Biochemist: The target is a C2 domain-containing protein from Spizellomycetales, with this sequence: MPLIVRVISVAGVKDEDDLGKNDLYVRLSTDGSHWVQTTTKKGAGKQAVFDETFTFDVQPDPSSKLYVEVYDKDPLKDDKLGEAKYELSNAFSGQEVDGVVELHHHLHRHRGVVNLRISYR

The starting design is an 80-residue minibinder: NNHTAGMSPQERAEHVALDREEFQSEIASEQRRFAYRARSLRGLAPGMSKGQFAREMQPVIGKFMRKVASAEREFLDLIQ

A model of the two together, with the target as the first chain:
Amino acid sequence: MPLIVRVISVAGVKDEDDLGKNDLYVRLSTDGSHWVQTTTKKGAGKQAVFDETFTFDVQPDPSSKLYVEVYDKDPLKDDKLGEAKYELSNAFSGQEVDGVVELHHHLHRHRGVVNLRISYR
Amino acid sequence: NNHTAGMSPQERAEHVALDREEFQSEIASEQRRFAYRARSLRGLAPGMSKGQFAREMQPVIGKFMRKVASAEREFLDLIQ
Repeated sequence: MPLIVRVISVAGVKDEDDLGKNDLYVRLSTDGSHWVQTTTKKGAGKQAVFDETFTFDVQPDPSSKLYVEVYDKDPLKDDKLGEAKYELSNAFSGQEVDGVVELHHHLHRHRGVVNLRISYR
Repeated sequence: NNHTAGMSPQERAEHVALDREEFQSEIASEQRRFAYRARSLRGLAPGMSKGQFAREMQPVIGKFMRKVASAEREFLDLIQ
């Protein structure tokens, strides 16, 4: 049965002073190796609405995690703005959950949030 | 800013040492990203003169310097 993850929005990510606005996208993985990716919201800066849905073929496991990364698209090499691991245990109960995923990057714990809606059928 | 409040001098020194290691790791990561971008730029324009390459490198250097400066400011704020 698939895990269904809707990426609703990103907010509060760091935007480098005076360099222009971030071109934001979100990456998701259930195993840290195979990733799906949203479209890129050009000129978004610190926040964007995505409303994009992905499915994962996973078995319910209380220790299962969703890896979430947010990037700024760059012509030469993309920059990671934040990352998190989201615990999936509540999503396997059959209830649709609202995931507010707090991002961190390097030394900094508060580098924005990703709003998800997650269900398992 | 109060994450070191109430620490003994020894505990504070250990906390600062860990923060310094993470800061150094962050700088190393930015150095590798800079090197990658420089190689990528050279590959896109193999006939580019040294003067032309230097001009196209300016935004790449600027981004690296800003990332390093930001990391340094945040590290210094953590250890104060």

How does it sit on the target?

Structural biologist: The prediction cannot place it reliably. All structures and binding effects here are computed, and none is measured. Each variant mutates the binder and is compared with the parent sequence, the best design up to that point.

Biochemist: Is predicted binding better after K67A, or not?

Structural biologist: Not. It's worse. The mutation removes a long, positive side chain from helix 2, but neither version has a reliable pose to explain the loss.

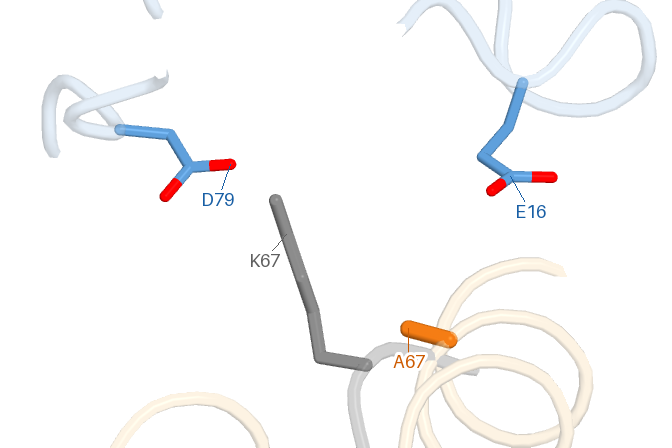
K67A near target Glu16 and Asp79, with the old side chain gray, the new one orange and target residues blue. Throughout, dashed lines are the polar contacts of just the one model drawn; the text follows the consensus of the predictions, so the two can differ.

Biochemist: Would E22D+R37Y+E74K be a step backward?

Structural biologist: Yes, predicted binding worsens. Helix 1 gets a shorter acid and trades a positive charge for an aromatic ring, while a charge reverses on helix 2. Placement remains uncertain, and no single mutation can be blamed.

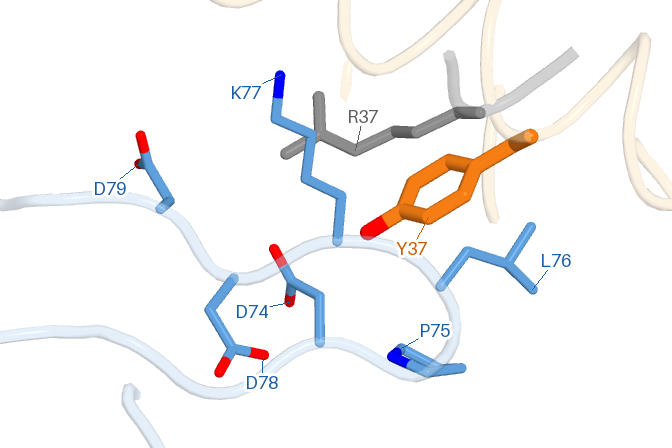
R37Y beside the target stretch from Asp74 to Asp79.

Biochemist: Would you expect E26T to loosen the binder's hold?

Structural biologist: Yes, the modelled hold loosens. Threonine removes a charge from helix 1 and generally suits helices less well, but there are no dependable contacts to interpret.

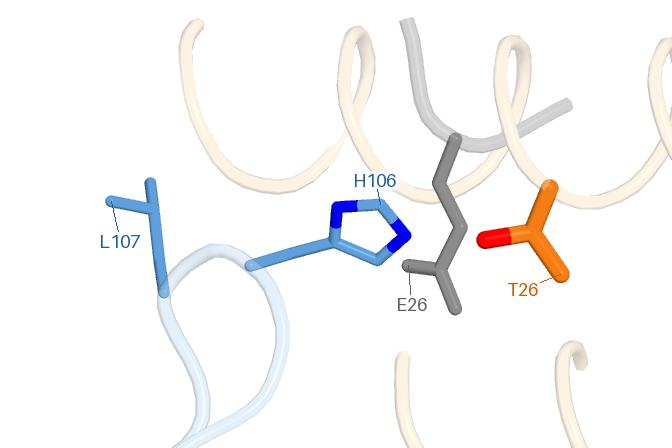
E26T near target His106 and Leu107.

Biochemist: Does binding get worse or better with S25L?

Structural biologist: Better, by prediction. The binder now takes a defined pose, with its Leu25 on helix 1 resting against target His106 and Leu107. Leucine probably gives that loop a nonpolar surface that serine cannot. This variant becomes the parent sequence.

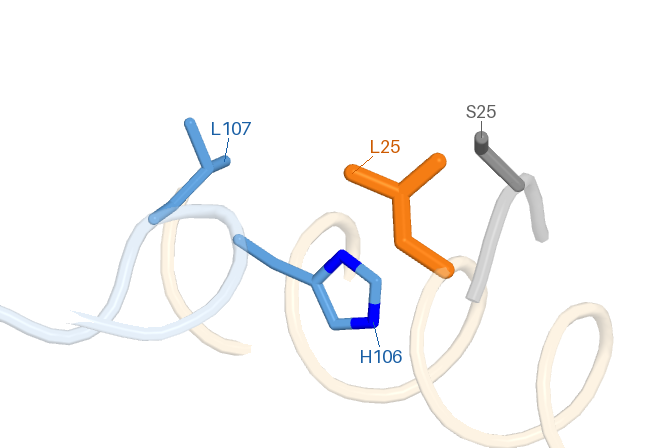
S25L with target His106 and Leu107.

Biochemist: True or false: relative to the parent sequence, L18M+R37Y would favor binding.

Structural biologist: False; it is predicted to disfavor binding strongly, and the pose becomes uncertain. On helix 1 of the parent, Leu18 has no consistent contact, whereas Arg37 forms salt bridges with target Asp74 and Asp79, lies against Leu76 and Lys77, and hydrogen-bonds to the Lys77 backbone. I suspect the lost arginine, though this pair doesn't isolate it.

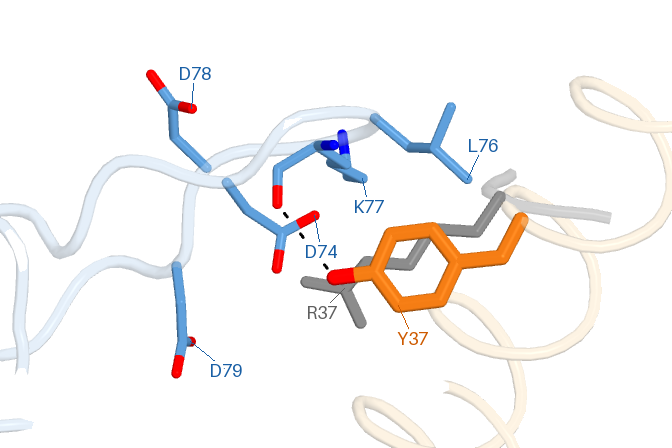
R37Y among target Asp74, Leu76, Lys77 and Asp79.

Biochemist: Is binding better after D19E+Y36I+S40N, or not?

Structural biologist: Far better, the prediction says. All three lie on helix 1. Binder Glu19 makes a salt bridge and a backbone hydrogen bond with target Arg109, where the shorter aspartate had no steady partner. Ile36 meets target Lys77 as tyrosine did. Asn40 hydrogen-bonds to the backbone of target Leu76, which serine only grazed, and binder Leu41 now packs there too.

Binder Glu22 loses a hydrogen bond to target His108, and binder Lys67 its salt bridge to target Glu16. The new contacts apparently outweigh those losses, and the three mutations carry forward, sharing the credit.

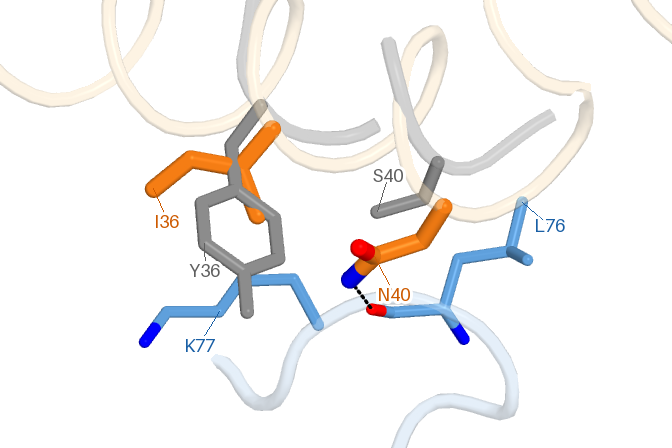
Y36I+S40N beside target Leu76 and Lys77.

Biochemist: Would E22W+L25V be a step backward?

Structural biologist: Yes, computed binding worsens. Binder Glu22 hydrogen-bonds to the backbone of target Leu107 and His108; tryptophan merely leans on His106 and His108. The smaller Val25 hardly reaches target His106, and binder Glu21 leaves target Leu107. Binder Lys67 regains its salt bridge, but the poorer fit at this loop seems to dominate.

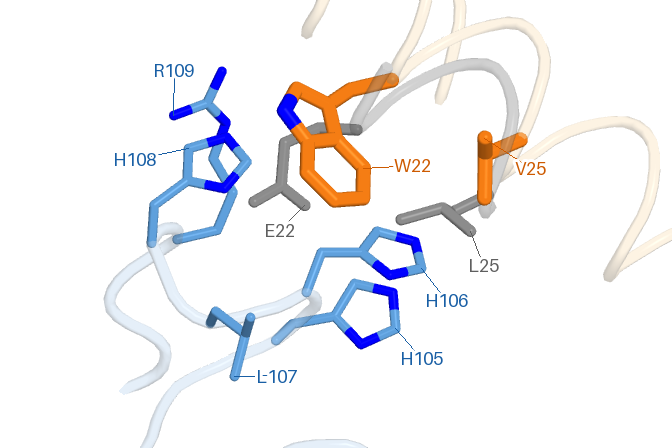
E22W+L25V with target residues His105 through Arg109.

Biochemist: Would you expect L18F+E19L+K67Q to loosen the hold?

Structural biologist: Yes, the predicted hold loosens greatly, leaving no reliable pose. Leucine cannot reproduce binder Glu19's salt bridge to target Arg109. That is one plausible cause, but the variant also replaces Leu18, which brushes target Leu107, and Lys67, which rests on target Glu16 and Leu19.

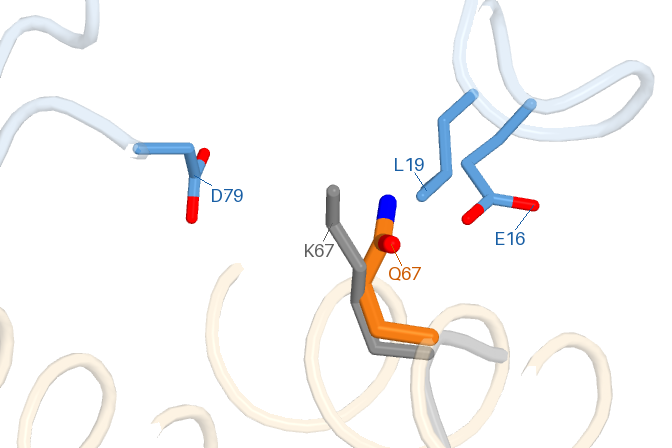
K67Q near target Glu16, Leu19 and Asp79, with the variant laid onto the parent's pose.

Biochemist: Does binding get worse or better with S29A+R37V?

Structural biologist: Much worse, by prediction. Position 29 on helix 1 only skims target His106 either way. Val37 still touches target Leu76 and Lys77 but loses arginine's salt bridges and hydrogen bond. Binder Arg33 and Lys67 pick up those partners, apparently without compensating.

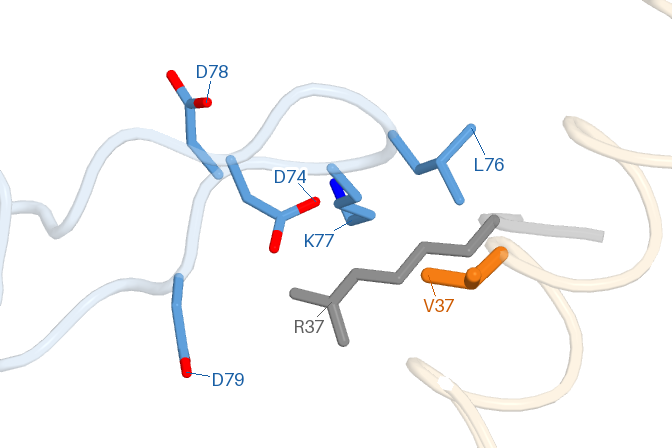
R37V amid target Asp74, Leu76, Lys77 and Asp79.

Biochemist: True or false: R37V alone would favor binding.

Structural biologist: False; computed binding falls sharply, and the binder can no longer be placed with confidence. This isolates binder Arg37, suggesting that a short nonpolar side chain cannot serve beside the target's aspartates.

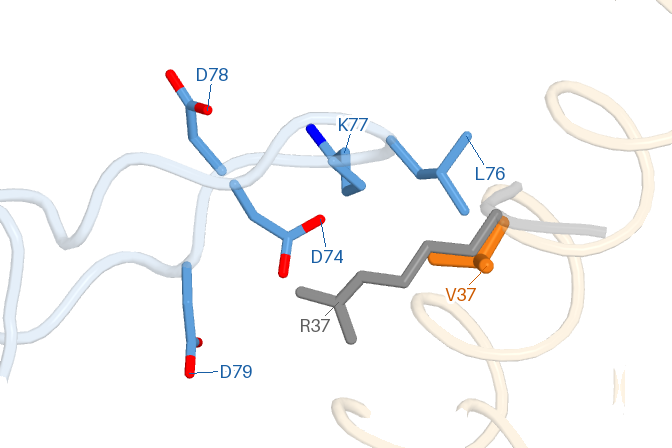
R37V with target Asp74, Lys77 and Asp79.

Biochemist: Is binding better after L25S+K67H, or not?

Structural biologist: Not. It's predicted to be worse. Ser25 gives up the packing on target His106 and Leu107, and binder Glu21, Glu22 and Glu26 lose contacts nearby, although binder Leu78 gains target His108. His67 keeps target Glu16 but loses Leu19. Given the earlier gain from S25L alone, its reversal probably contributes.

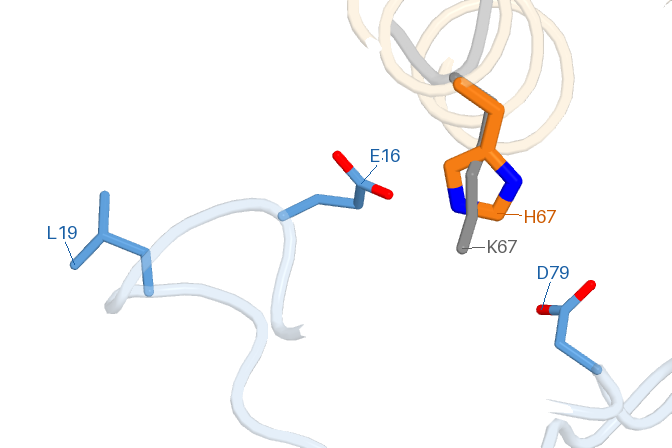
K67H near target Glu16, Leu19 and Asp79.

Biochemist: Would E26N+R37K+Q58R be a step backward?

Structural biologist: Yes, modelled binding worsens. Binder Glu26 hydrogen-bonds to target His105 and His106, whereas asparagine only rests against His106. Lys37 keeps the salt bridge to target Asp74 but not Asp79, and neighboring contacts rearrange. Position 58 on helix 2 has no regular partner either way, so the other two mutations are likelier causes.

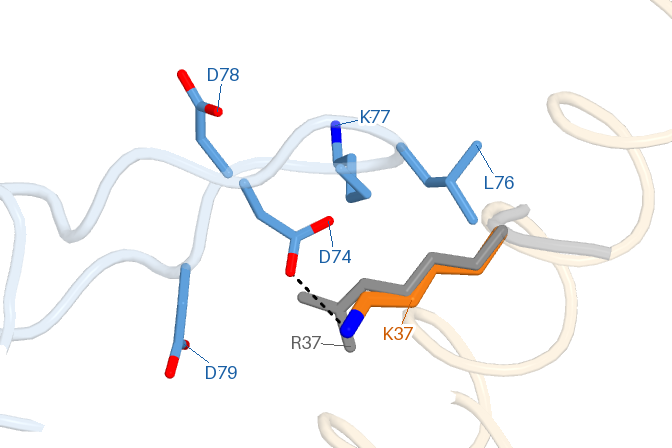
R37K beside target Asp74, Lys77 and Asp79.

Biochemist: Would you expect R66M to loosen the hold?

Structural biologist: No, the predicted hold is about unchanged. On helix 2, methionine lies against target Asp18 and Leu19 just as arginine does, so the charge seems dispensable. The parent sequence stays.

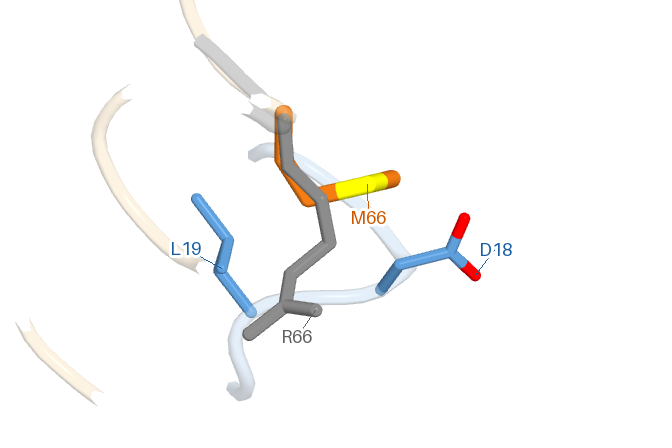
R66M with target Asp18 and Leu19.

Biochemist: Does binding get worse or better with R37Y alone?

Structural biologist: Far worse in the prediction, with no dependable pose. Tyrosine offers bulk and a hydroxyl but no positive charge for target Asp74 and Asp79. That may also have hurt the earlier variants containing it.

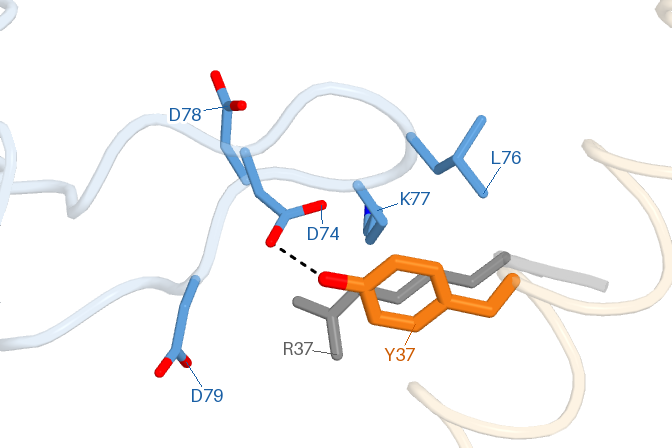
R37Y near target Asp74, Leu76 and Asp79.

Biochemist: True or false: E26D+R33N would favor binding.

Structural biologist: True, as computed. On helix 1, Asp26 retains the hydrogen bonds to target His105 and His106 and adds a salt bridge to Arg109. Asn33 stays against target Lys77 but gives up arginine's salt bridge to Asp79. The shorter acid may position its charge better, though neither mutation is tested alone. Both enter the parent sequence.

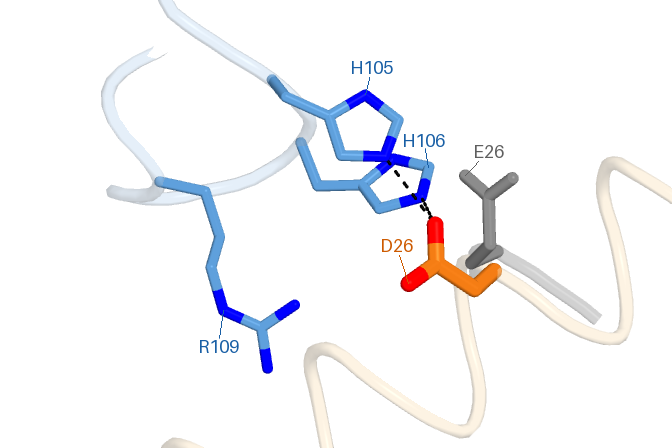
E26D with target His105, His106 and Arg109.

Biochemist: Is binding better after R66A, or not?

Structural biologist: Not better; predicted binding is about the same. Alanine keeps contact with target Leu19 and loses Asp18. As with methionine, this suggests binder Arg66 contributes little. The mutation isn't kept.

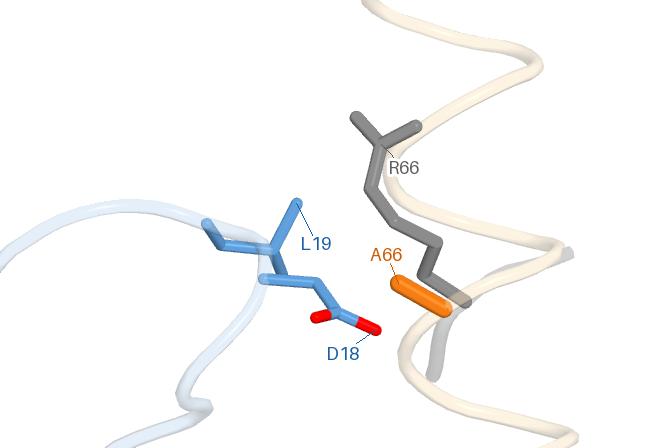
R66A beside target Asp18 and Leu19.

Biochemist: Would R37K alone be a step backward?

Structural biologist: Yes, binding is predicted to worsen. Lysine preserves the packing and the salt bridge to target Asp79, but loses Asp74 and the hydrogen bond to the Lys77 backbone. An unfavorable approach of binder Glu30 to target Asp79 also disappears, yet isn't enough. Arginine's broad, forked tip probably reaches partners that a single amine cannot.

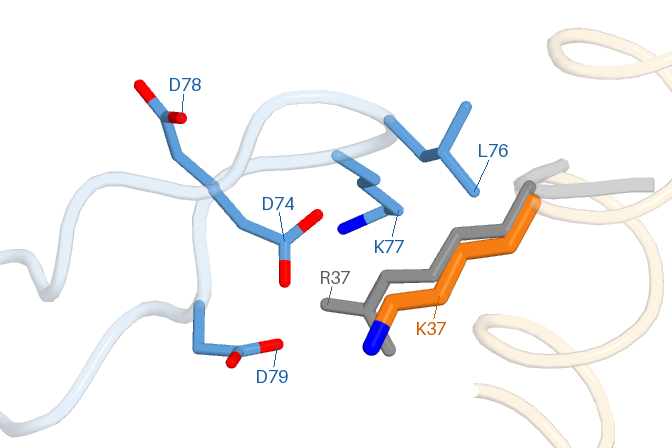
R37K among target Asp74, Leu76, Lys77 and Asp79.

Biochemist: Which design ranks highest overall?

Structural biologist: The one carrying D19E+S25L+E26D+R33N+Y36I+S40N. It has a confidently modelled interface and is predicted to bind far better than the start. Its sequence is: NNHTAGMSPQERAEHVALEREEFQLDIASEQRNFAIRARNLRGLAPGMSKGQFAREMQPVIGKFMRKVASAEREFLDLIQ

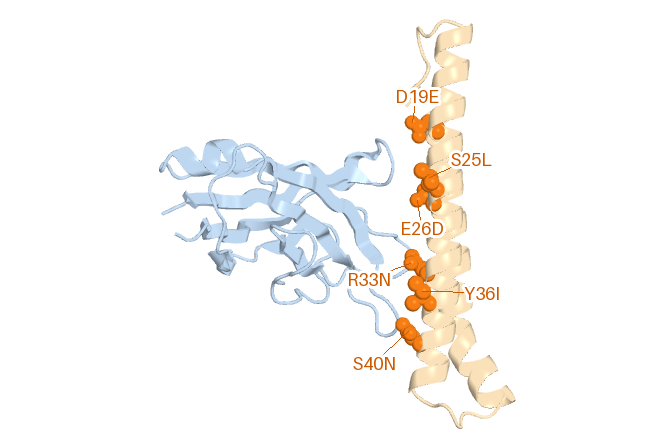
The final complex, with the target pale blue, the binder pale orange and side chains that differ from the start as orange spheres.

Biochemist: What does this target want from a binder?

Structural biologist: The predictions favor a helix 1 that engages two patches. At the target loop around Leu76, the clearest preference is binder Arg37, bridging target Asp74 and Asp79. Beside it, binder Asn40 supplies a hydrogen bond to the loop's backbone, while Ile36 and Leu41 supply nonpolar packing.

Along target His105 to Arg109, they favor leucine at binder position 25, surrounded by acids: Glu19 and Asp26 pair with target Arg109, and Glu22 hydrogen-bonds to the loop's backbone. Leu25 has support from a single mutation, whereas the other adopted mutations are supported only in groups.

Helix 2 adds complementary charges in the model, with Lys63 facing target Asp74 and Asp79, and Glu74 facing target Lys14, Arg109 and Arg111, though neither is tested alone. Binder position 66 tolerates methionine or alanine.

The predictions argue against replacing binder Arg37, even with lysine, and against shrinking Leu25. Variants that remove the acids at binder positions 19, 22 or 26, or replace Lys67, also rank lower, though mostly alongside other mutations.